# Notebook: a nanobody against a small DUF1905 domain

The target was a DUF1905 domain-containing protein from bacteria; the name marks a domain of unknown function. The patch to be covered poses a mixed chemical problem. Phenylalanine, methionine, proline and tryptophan side chains make much of it greasy, which rewards close packing. Around them lie polar groups, exposed backbone, and both basic and acidic side chains, which reward well-placed hydrogen bonds and charges. A binder has to satisfy both at once.

The structures here, and every verdict on binding, were computed; nothing was measured at the bench.

Target sequence: MWFFVDIAGEAADQIADYAFMRRLEFGRARGFGSVKVMARVGESRWSTSVFPNGDGQWMLPVKAAIRRAEAIADGDLVRGELALI

Starting nanobody, the first incumbent: QVQLQESGGGLVQAGGSLRLSCAASGTIANAIFAGWYRQAPGKERELVAGIYRSGSTKYADSVKGRFTISRDNAKNTVYLQMNSLKPEDTAVYYCAVPKLLSEDSDDYKDYWGQGTQVTVSS

Computed backbone of the complex, before any changes:
Amino acid sequence: MWFFVDIAGEAADQIADYAFMRRLEFGRARGFGSVKVMARVGESRWSTSVFPNGDGQWMLPVKAAIRRAEAIADGDLVRGELALI
Amino acid sequence: QVQLQESGGGLVQAGGSLRLSCAASGTIANAIFAGWYRQAPGKERELVAGIYRSGSTKYADSVKGRFTISRDNAKNTVYLQMNSLKPEDTAVYYCAVPKLLSEDSDDYKDYWGQGTQVTVSS
């Protein structure tokens, strides 16, 4: 089961700026400007994508295995790092 | 796996209205996005209207104020209300729902319907 963590504030702005610059260089025939990232939460590291959620917001899918390993429940604040790739 | 079926197309006079439906065979509650696209003969397929998981919506400039997208997660259905139709709206309309392939992948797949013809006569 997929859960999504909302990304807002400065992190969302940085992702949006990166995605905008990528569109200027490479164009986009379709899709929604998802951005590939390496995510780190606690001891877990994995590659995934962040997706736009409208109105400048982004979201990070957090798979069940990671949620179990890091004890993440619905509504928790999640502290982590994203590396744009 | 999700299968999508569009309905509600047809022939209508300019100024008329149609409501398109996109029924999904599986849940769309976790979909990243749901959208209506259209393709006129000899033209590229274009996004007409979309609805994000958040409920925020996006419209092509040519349809703003005339078309409304909505979603009913309980019925696994996406709707497009089309008002004040113009001959320029004539196209095959497709719905699409991008979903992640698995919990362990950063890949997603676009699920597409077969399309429904909308023809607007002057």
């Amino acid at each position: 089961m997929w859960f999504f963590v909302d990304i807002a504030g400065e992190a969302a702005d940085q992702i949006a700026d990166y995605a905008f610059m990528r569109r200027l260089e490479f164009g986009r025939a379709r899709g929604f400007g998802s951005v590939k990232v390496m995510a780190r939460v606690g001891e877990s590291r994995w590659s995934t994508s962040v997706f736009p959620n409208g109105d400048g917001q982004w979201m990070l899918p957090v798979k069940a295995a990671i949620r179990r390993a890091e004890a993440i429940a619905d509504g928790d604040l999640v502290r982590g790092e994203l590396a744009l790739i | 796996q999700v299968q999508l079926q569009e309905s509600g197309g047809g022939l209508v006079q300019a100024g008329g209205s149609l409501r398109l439906s996109c029924a999904a065979s599986g849940t769309i509650a976790n979909a990243i996005f749901a959208g209506w696209y259209r393709q006129a003969p000899g033209k590229e397929r274009e996004l007409v209207a979309g609805i994000y998981r958040s409920g925020s919506t996006k419209y092509a400039d040519s349809v703003k104020g005339r078309f409304t997208i909505s979603r009913d997660n309980a019925k696994n259905t996406v709707y497009l209300q089309m008002n004040s139709l113009k001959p320029e709206d004539t196209a095959v309309y497709y719905c699409a729902v991008p979903k992640l392939l698995s919990e362990d992948s950063d890949d997603y797949k676009d699920y597409w319907g077969q399309g429904t013809q909308v023809t607007v006569s002057s």

In the starting model, all three of the nanobody's binding loops (CDR1, CDR2 and CDR3) touched the target. Each round below compared a variant with the incumbent, the best design so far.

## Round 1: tyrosine 108 to glutamate

The substitution was tyrosine 108 to glutamate, late in CDR3. The variant came out far behind the incumbent in the prediction, so the starting design stayed. Tyr108 had packed on the target's Phe51. With Glu108 the model did not settle on a placement it could trust, leaving no new contacts to read. One inference is that a charged side chain was a poor substitute for an aromatic one against phenylalanine, at least in this setting.

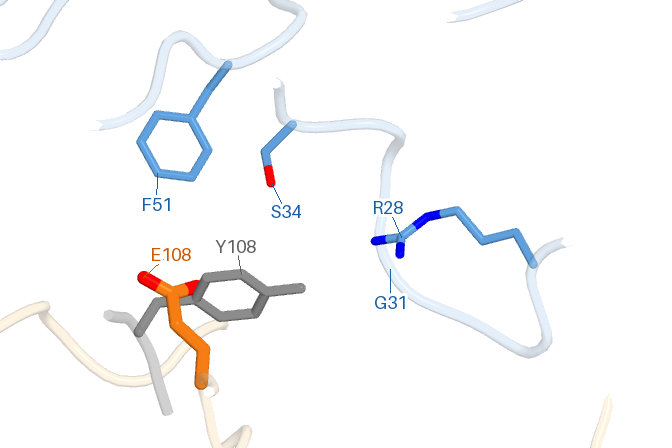
Tyrosine 108 to glutamate, with the old side chain in gray, the new one in orange, and the target's Arg28, Gly31, Ser34 and Phe51 in blue; the variant is laid onto the earlier design's pose. The close-ups each come from a single predicted structure, whose polar contacts are dashed; the description keeps to bonds found in a majority of the models.

## Round 2: proline 98 to tyrosine, serine 105 to aspartate, tyrosine 108 to glutamate

Three CDR3 substitutions came together: proline 98 to tyrosine, serine 105 to aspartate, and tyrosine 108 to glutamate. The trio is expected to be a stronger binder than the starting design, and it became the incumbent. Pro98 had packed on the target's Phe32; Tyr98 covered Gly31 as well. Residue 105 stayed at the fringe of Trp2 throughout, while Glu108 now lay against Phe32 and Phe51. Elsewhere, Glu103 gained contacts with the target's Lys63 and Ala64, and Asp107 gained a salt bridge with Lys36. Since Glu108 alone had fared badly, its partners probably mattered, but nothing here separates Tyr98 from Asp105.

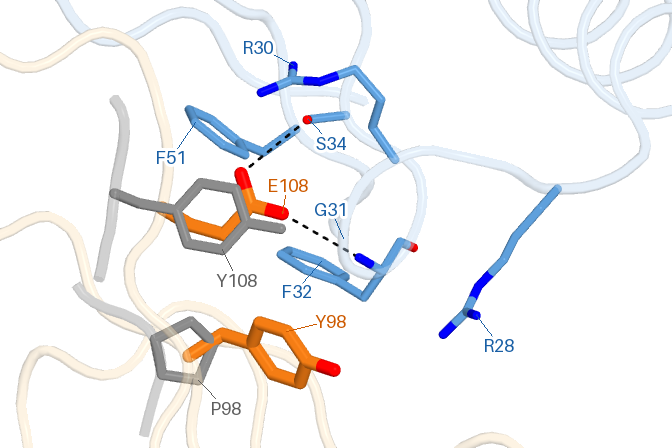
Proline 98 to tyrosine and tyrosine 108 to glutamate, near the target's Arg28, Arg30, Gly31, Phe32, Ser34 and Phe51.

## Round 3: isoleucine 32 to phenylalanine

Isoleucine 32 to phenylalanine was the single change, in CDR1. It is expected to be a weaker binder, and the incumbent stayed. Ile32 had packed on the target's Phe32, Phe51 and Met59. Phe32 of the binder kept all three and added Phe4, yet Leu100 lost its own contact with Phe4, and Glu103 lost Lys63 and a hydrogen bond to the backbone of Ala64. The larger ring may have claimed space at its neighbors' expense.

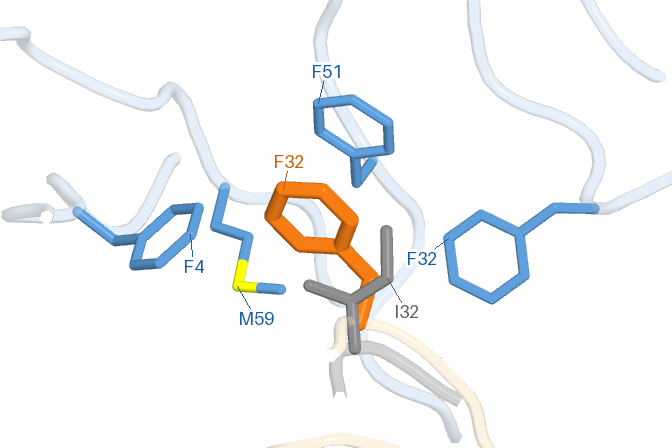
Isoleucine 32 to phenylalanine, beside the target's Phe4, Phe32, Phe51 and Met59.

## Round 4: isoleucine 32 to tyrosine

The same CDR1 position was changed again, isoleucine 32 to tyrosine. This variant came out far behind in the prediction and was not carried forward. The greasy contacts with the target's Phe32, Phe51 and Met59 gave way to a model with no dependable placement. Tyrosine brings both a bulky ring and a polar hydroxyl, and either could be unwelcome among such nonpolar neighbors.

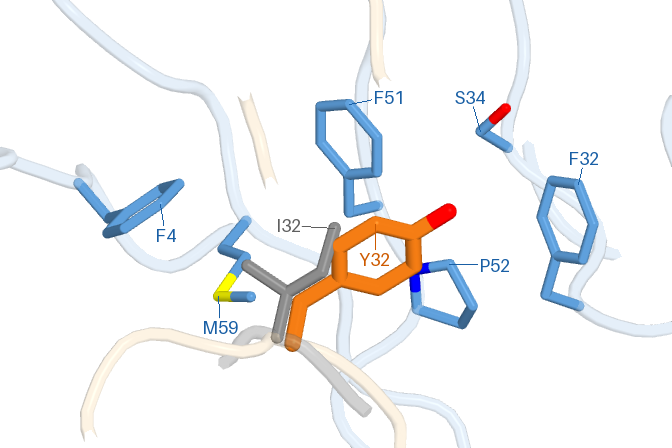
Isoleucine 32 to tyrosine, with the target's Phe4, Phe32, Ser34, Phe51, Pro52 and Met59.

## Round 5: isoleucine 32 to valine, tyrosine 52 to threonine, serine 56 to lysine

This round combined isoleucine 32 to valine in CDR1 with tyrosine 52 to threonine and serine 56 to lysine in CDR2. The combination is expected to be a far weaker binder, so the incumbent held. In the incumbent, Tyr52 spread over the target's Phe32, Pro52, Asn53 and Gly54, while Ser56 packed on Gly54 and hydrogen-bonded to Asp55. No trustworthy pose replaced these. Both Val32 and Thr52 are smaller than what they replaced, so lost packing is a plausible cause, but the three effects cannot be told apart.

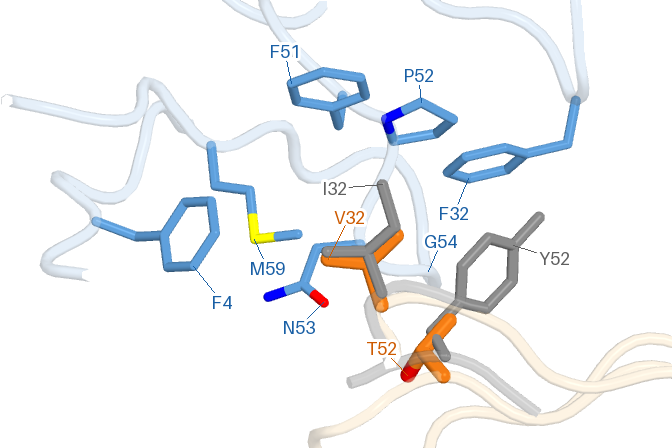
Tyrosine 52 to threonine and isoleucine 32 to valine, laid onto the earlier design's pose near the target's Phe4, Phe32, Phe51, Pro52, Asn53, Gly54 and Met59.

## Round 6: serine 54 to tyrosine

Serine 54 to tyrosine was tried in CDR2. The prediction put it far behind, and the incumbent remained. Ser54 had been tightly engaged with the target's Asn53: its backbone hydrogen-bonded to that residue, its side chain hydrogen-bonded to that residue's backbone, and the two packed together. The variant's pose was too uncertain to show what survived. The likely problem is size, a large ring where a very small side chain had fitted.

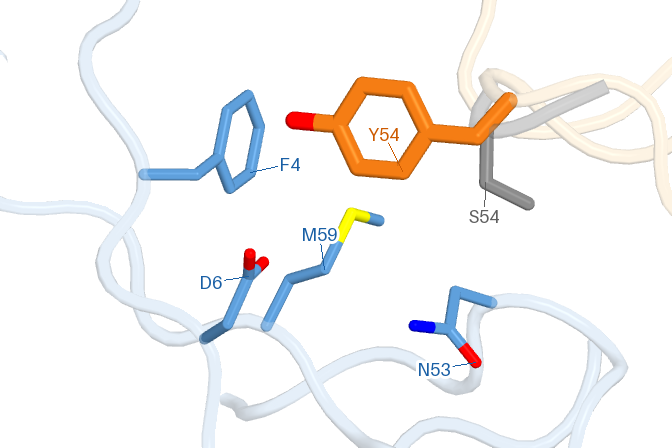
Serine 54 to tyrosine, near the target's Phe4, Asp6, Asn53 and Met59.

## Round 7: arginine 53 to serine, serine 56 to glutamine, leucine 100 to valine

Arginine 53 to serine and serine 56 to glutamine, both in CDR2, were joined by leucine 100 to valine in CDR3. Together they are expected to make a far weaker binder, and they were dropped. Arg53 had lain along the target's Phe4 and Met59. Leu100 had packed on Trp2, Phe4, Phe51 and Pro61, with a backbone hydrogen bond to Trp2. The model offered no reliable pose afterward. Shorter side chains at 53 and 100 would be expected to cover less greasy surface, though the blame cannot be divided.

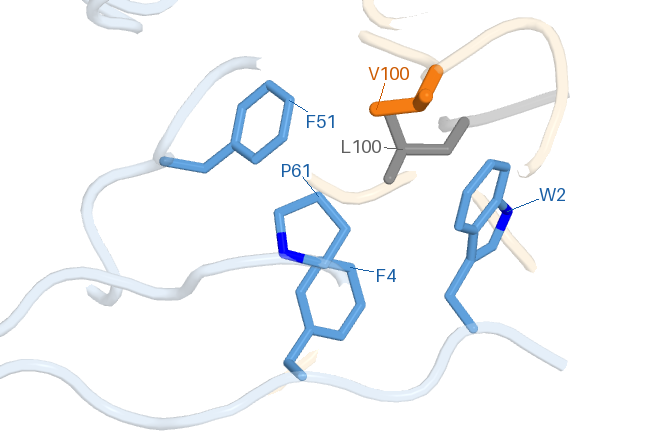
Leucine 100 to valine, surrounded by the target's Trp2, Phe4, Phe51 and Pro61.

## Round 8: lysine 109 to tyrosine

The substitution was lysine 109 to tyrosine, near the end of CDR3. It came out ahead in the prediction and became the new incumbent. Neither side chain held a steady contact with the target, so the contacts give no direct explanation. Nearby, however, the side chain of Glu103 moved its hydrogen bond from the backbone of the target's Ala64 to that of Met1, Glu103 and Ala64 paired backbone to backbone, and Asp106 gained a hydrogen bond to Thr48. An indirect effect on the loop is possible, but unproven.

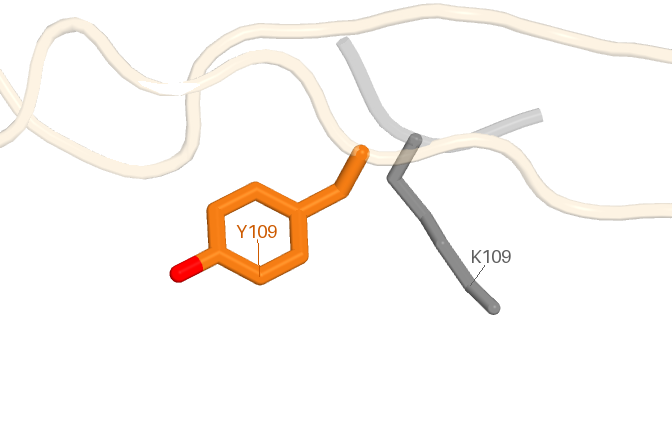
Lysine 109 to tyrosine, with no target residue close enough to be drawn.

## Round 9: serine 54 to leucine

Back in CDR2, the change was serine 54 to leucine. It is expected to be a far weaker binder, leaving the incumbent in place. Leu54 kept the backbone hydrogen bond to the target's Asn53 and still packed there, but the side-chain hydrogen bond to Asn53's backbone was gone. Ser56 also lost its bond to Asp55. A nonpolar side chain cannot replace serine's hydrogen bond, which probably accounts for part of the loss.

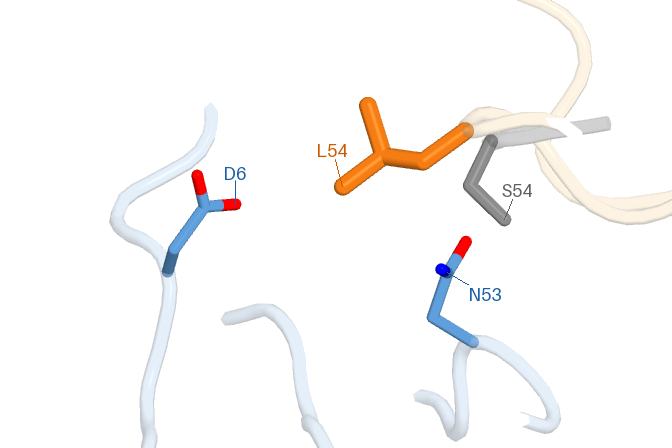
Serine 54 to leucine, beside the target's Asp6 and Asn53.

## Round 10: serine 102 to glutamine

Serine 102 to glutamine was tested in CDR3. The variant came out behind in the prediction, and the incumbent stayed. The backbone hydrogen bond from residue 102 to the target's Trp2 survived. The visible changes were next door: Glu103's side chain switched its hydrogen bond from the backbone of Met1 to that of Ala64, and its backbone pairing with Ala64 disappeared. The longer side chain may have unsettled its neighbor.

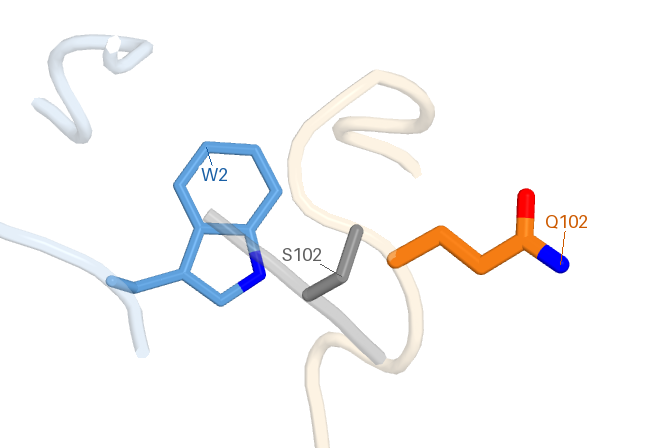
Serine 102 to glutamine, next to the target's Trp2.

## Round 11: serine 54 to arginine

At the CDR2 serine, the substitution was serine 54 to arginine. The prediction placed it far behind, so it was not kept. Arg54 formed a salt bridge with the target's Asp6 and still packed on Asn53, but both of Ser54's hydrogen bonds to Asn53 were lost. Ile32 also lost Met59, and Ser56 exchanged its bond to Asp55 for one to the backbone of Asn53. The new charge pair apparently did not repay the loss of the compact polar fit.

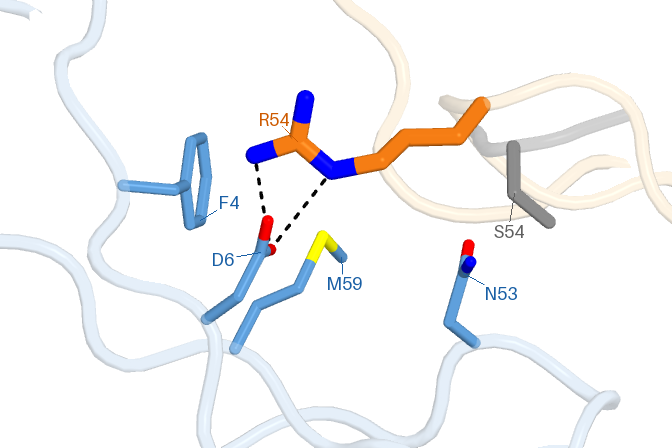
Serine 54 to arginine, near the target's Phe4, Asp6, Asn53 and Met59.

## Round 12: glutamate 108 to glutamine

Glutamate 108 to glutamine altered CDR3 by removing a charge at nearly constant size. It is expected to be a weaker binder than the incumbent, which stayed. Glu108 had hydrogen-bonded to the target's Ser34 and packed on Phe51; Gln108 kept only the packing. Glu103 also lost its packing on Met1 and its backbone pairing with Ala64. The negative charge seems to have been useful here, now that Tyr98 and Asp105 were present.

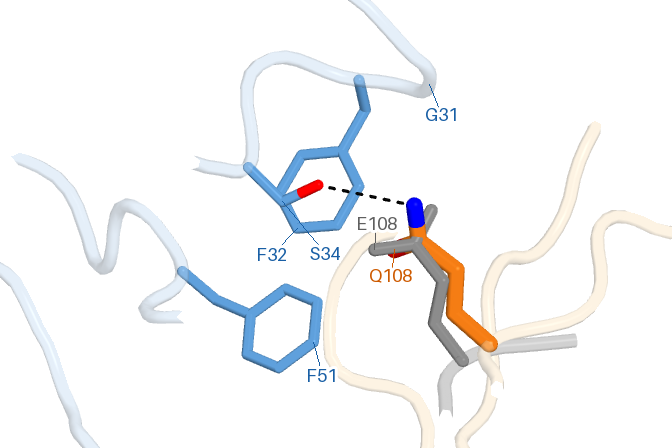
Glutamate 108 to glutamine, with the target's Gly31, Phe32, Ser34 and Phe51.

## Round 13: serine 102 to alanine

Serine 102 to alanine trimmed the CDR3 side chain. It too came out behind in the prediction, and the incumbent was retained. Residue 102 lost its backbone hydrogen bond to the target's Trp2 and kept only marginal contact. As with glutamine, Glu103 switched from Met1's backbone to Ala64's and lost its backbone pairing. Asp107 regained a salt bridge with Lys36, evidently without making up the difference. Serine's small, polar character may help hold this stretch in place.

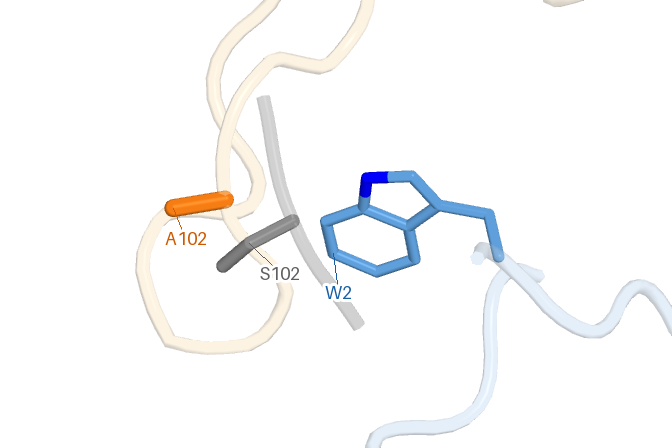
Serine 102 to alanine, next to the target's Trp2.

## Round 14: phenylalanine 33 to leucine, aspartate 105 to serine, glutamate 108 to aspartate

Phenylalanine 33 to leucine in CDR1 was combined with aspartate 105 to serine and glutamate 108 to aspartate in CDR3. The set is expected to be a far weaker binder, and the incumbent stood. Phe33 had packed on the target's Phe32, Asp105 had sat at the edge of Trp2, and Glu108 had reached Ser34 and Phe51. No firm pose followed. The lost aromatic ring and the shorter acid are both candidates, but the round isolates neither.

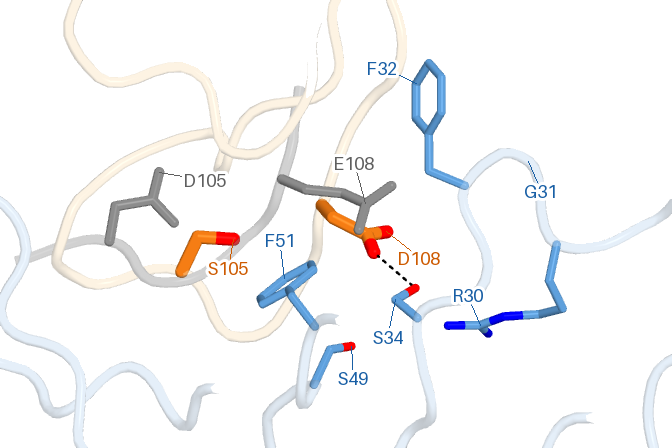
Glutamate 108 to aspartate and aspartate 105 to serine, near the target's Arg30, Gly31, Phe32, Ser34, Ser49 and Phe51.

## Round 15: tyrosine 52 to serine, glutamate 103 to leucine, aspartate 105 to isoleucine

This set paired tyrosine 52 to serine in CDR2 with glutamate 103 to leucine and aspartate 105 to isoleucine in CDR3. It came out far behind in the prediction and went no further. Tyr52 had covered the target's Phe32, Pro52, Asn53 and Gly54. Glu103 had made a salt bridge with Arg67 and a side-chain hydrogen bond to Met1's backbone, neither of which leucine can make. That loss probably contributed, but with no reliable pose and three changes, its share is unknown.

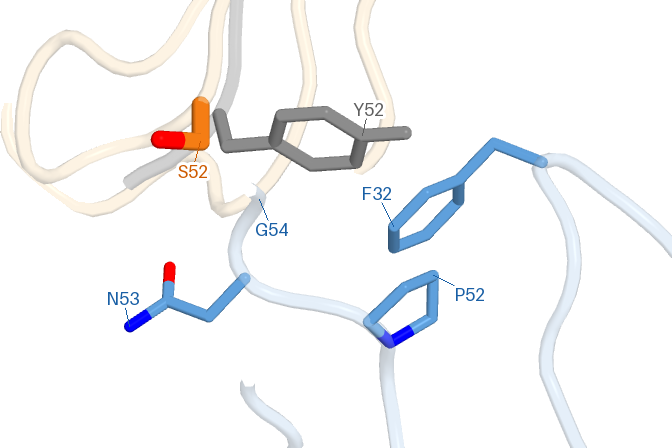
Tyrosine 52 to serine, laid onto the earlier design's pose near the target's Phe32, Pro52, Asn53 and Gly54.

## Round 16: aspartate 106 to leucine

Aspartate 106 to leucine was the lone CDR3 change. It is expected to be a far weaker binder, and the incumbent stayed. Asp106 had packed on the target's Trp2 and Pro61 while hydrogen-bonding to Thr48. Leu106 packed on all three but could not make that hydrogen bond. Glu103 gave up Met1's backbone for Ala64's, and Leu100 lost Pro61. More greasy contact evidently did not offset the lost polar one.

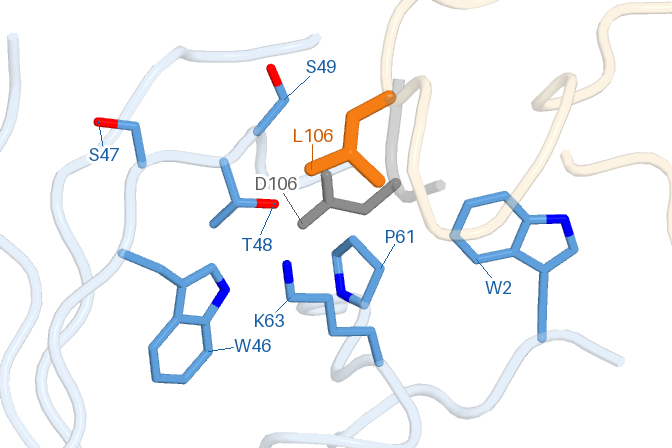
Aspartate 106 to leucine, with the target's Trp2, Trp46, Ser47, Thr48, Ser49, Pro61 and Lys63.

## Round 17: arginine 53 to proline, serine 56 to isoleucine, tyrosine 98 to phenylalanine

Arginine 53 to proline and serine 56 to isoleucine in CDR2 joined tyrosine 98 to phenylalanine in CDR3. The trio came out far behind in the prediction, so nothing was carried forward. The incumbent's contacts were Arg53 on the target's Phe4 and Met59, Ser56 on Gly54 and Asp55, and Tyr98 on Gly31 and Phe32. The new model gave no dependable pose. Isoleucine cannot keep Ser56's hydrogen bond to Asp55, one plausible cause among three.

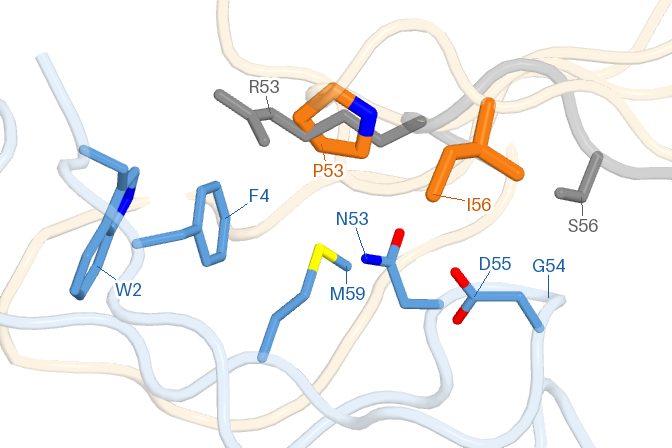
Arginine 53 to proline and serine 56 to isoleucine, near the target's Trp2, Phe4, Asn53, Gly54, Asp55 and Met59.

## Round 18: tyrosine 52 to aspartate

Tyrosine 52 to aspartate was made alone in CDR2. It is expected to be a far weaker binder, and the incumbent was kept. Tyr52's broad contact with the target's Phe32, Pro52, Asn53 and Gly54 was replaced by no settled pose. A small, charged side chain offers little to such a surface, and here no other substitution shared the blame.

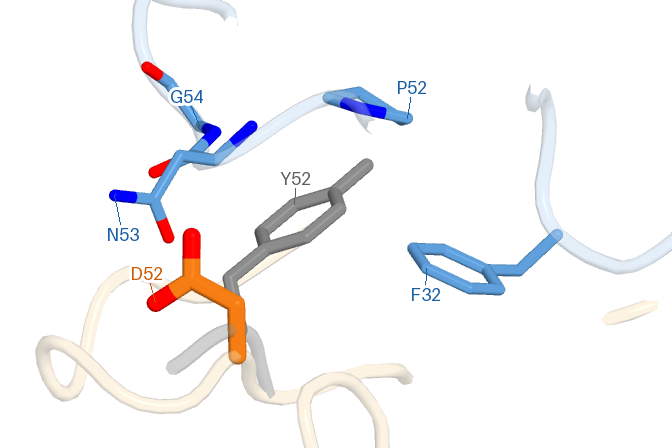
Tyrosine 52 to aspartate, laid onto the earlier design's pose near the target's Phe32, Pro52, Asn53 and Gly54.

## Round 19: isoleucine 32 to leucine

The CDR1 substitution was isoleucine 32 to leucine. It came out ahead in the prediction and replaced the incumbent. Leu32 packed on the same four target residues as Ile32 had: Phe4, Phe32, Phe51 and Met59. The one recorded gain was Glu103 packing on Ala64. Leucine matches isoleucine in size and greasiness but branches differently, so a subtler fit is possible; the contacts alone do not explain the improvement.

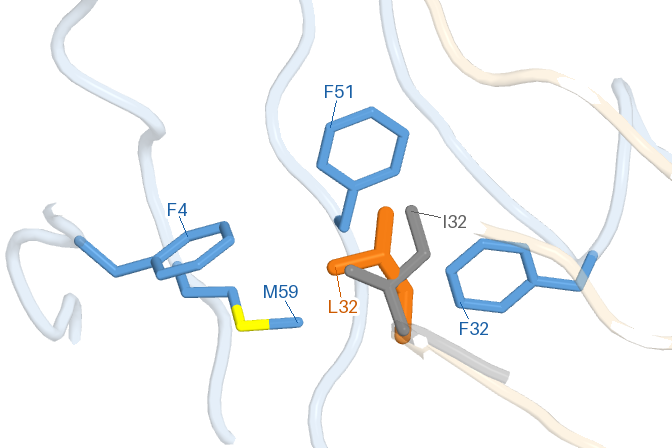
Isoleucine 32 to leucine, among the target's Phe4, Phe32, Phe51 and Met59.

## The design that finished ahead

The last incumbent was the best overall, and it is expected to be a far stronger binder than the starting design. It carried leucine 32, tyrosine 98, aspartate 105, glutamate 108 and tyrosine 109.

Final sequence: QVQLQESGGGLVQAGGSLRLSCAASGTIANALFAGWYRQAPGKERELVAGIYRSGSTKYADSVKGRFTISRDNAKNTVYLQMNSLKPEDTAVYYCAVYKLLSEDDDDEYDYWGQGTQVTVSS

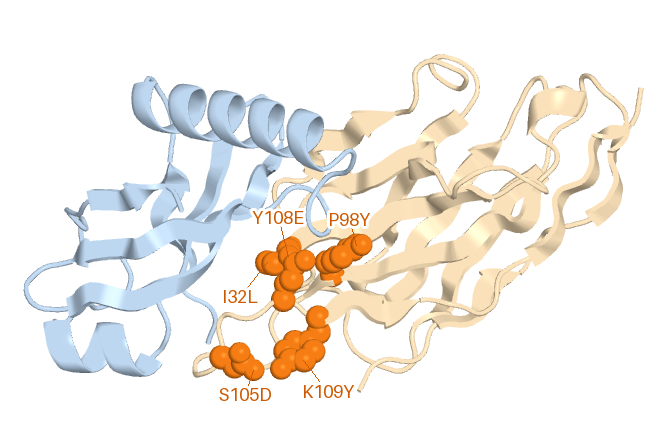
The whole final complex, with the target in pale blue, the binder in pale orange, and the side chains that differ from the start as orange spheres.

## What this target wants from a binder

The predictions favor a greasy core with precise polar contacts around it. At binder position 32, they favor a branched aliphatic side chain, leucine over isoleucine, against the target's Phe4, Phe32, Phe51 and Met59; phenylalanine and tyrosine both lost ground. Leu100 extends that core, though its only replacement, valine, was tested in company. Position 52 wants a broad aromatic: aspartate failed alone, and threonine and serine failed within groups.

Position 54 wants serine, small and able to hydrogen-bond to Asn53. Tyrosine, leucine and arginine each fell far behind there. Serine also did best at 102, where glutamine and alanine were both weaker in the prediction.

Acids suit much of CDR3. Asp106 should keep its hydrogen bond to Thr48, since leucine in its place cost a great deal. Glu103, facing Arg67 and the backbone of Met1 and Ala64, looks valuable, though it was changed only alongside others. Glutamate at 108 depended on context: poor alone in the starting design, part of a winning trio, and then better than glutamine.

The evidence is softer elsewhere. Tyr98 and Asp105 arrived together, and changes at 33, 53 and 56 were only ever tested in groups, all of which lost. Tyrosine at 109 helped without touching the target. The predictions therefore favor keeping the residues at 33, 53 and 56, and avoiding bulk at 54, small or charged replacements at 52, and greasy ones at 106.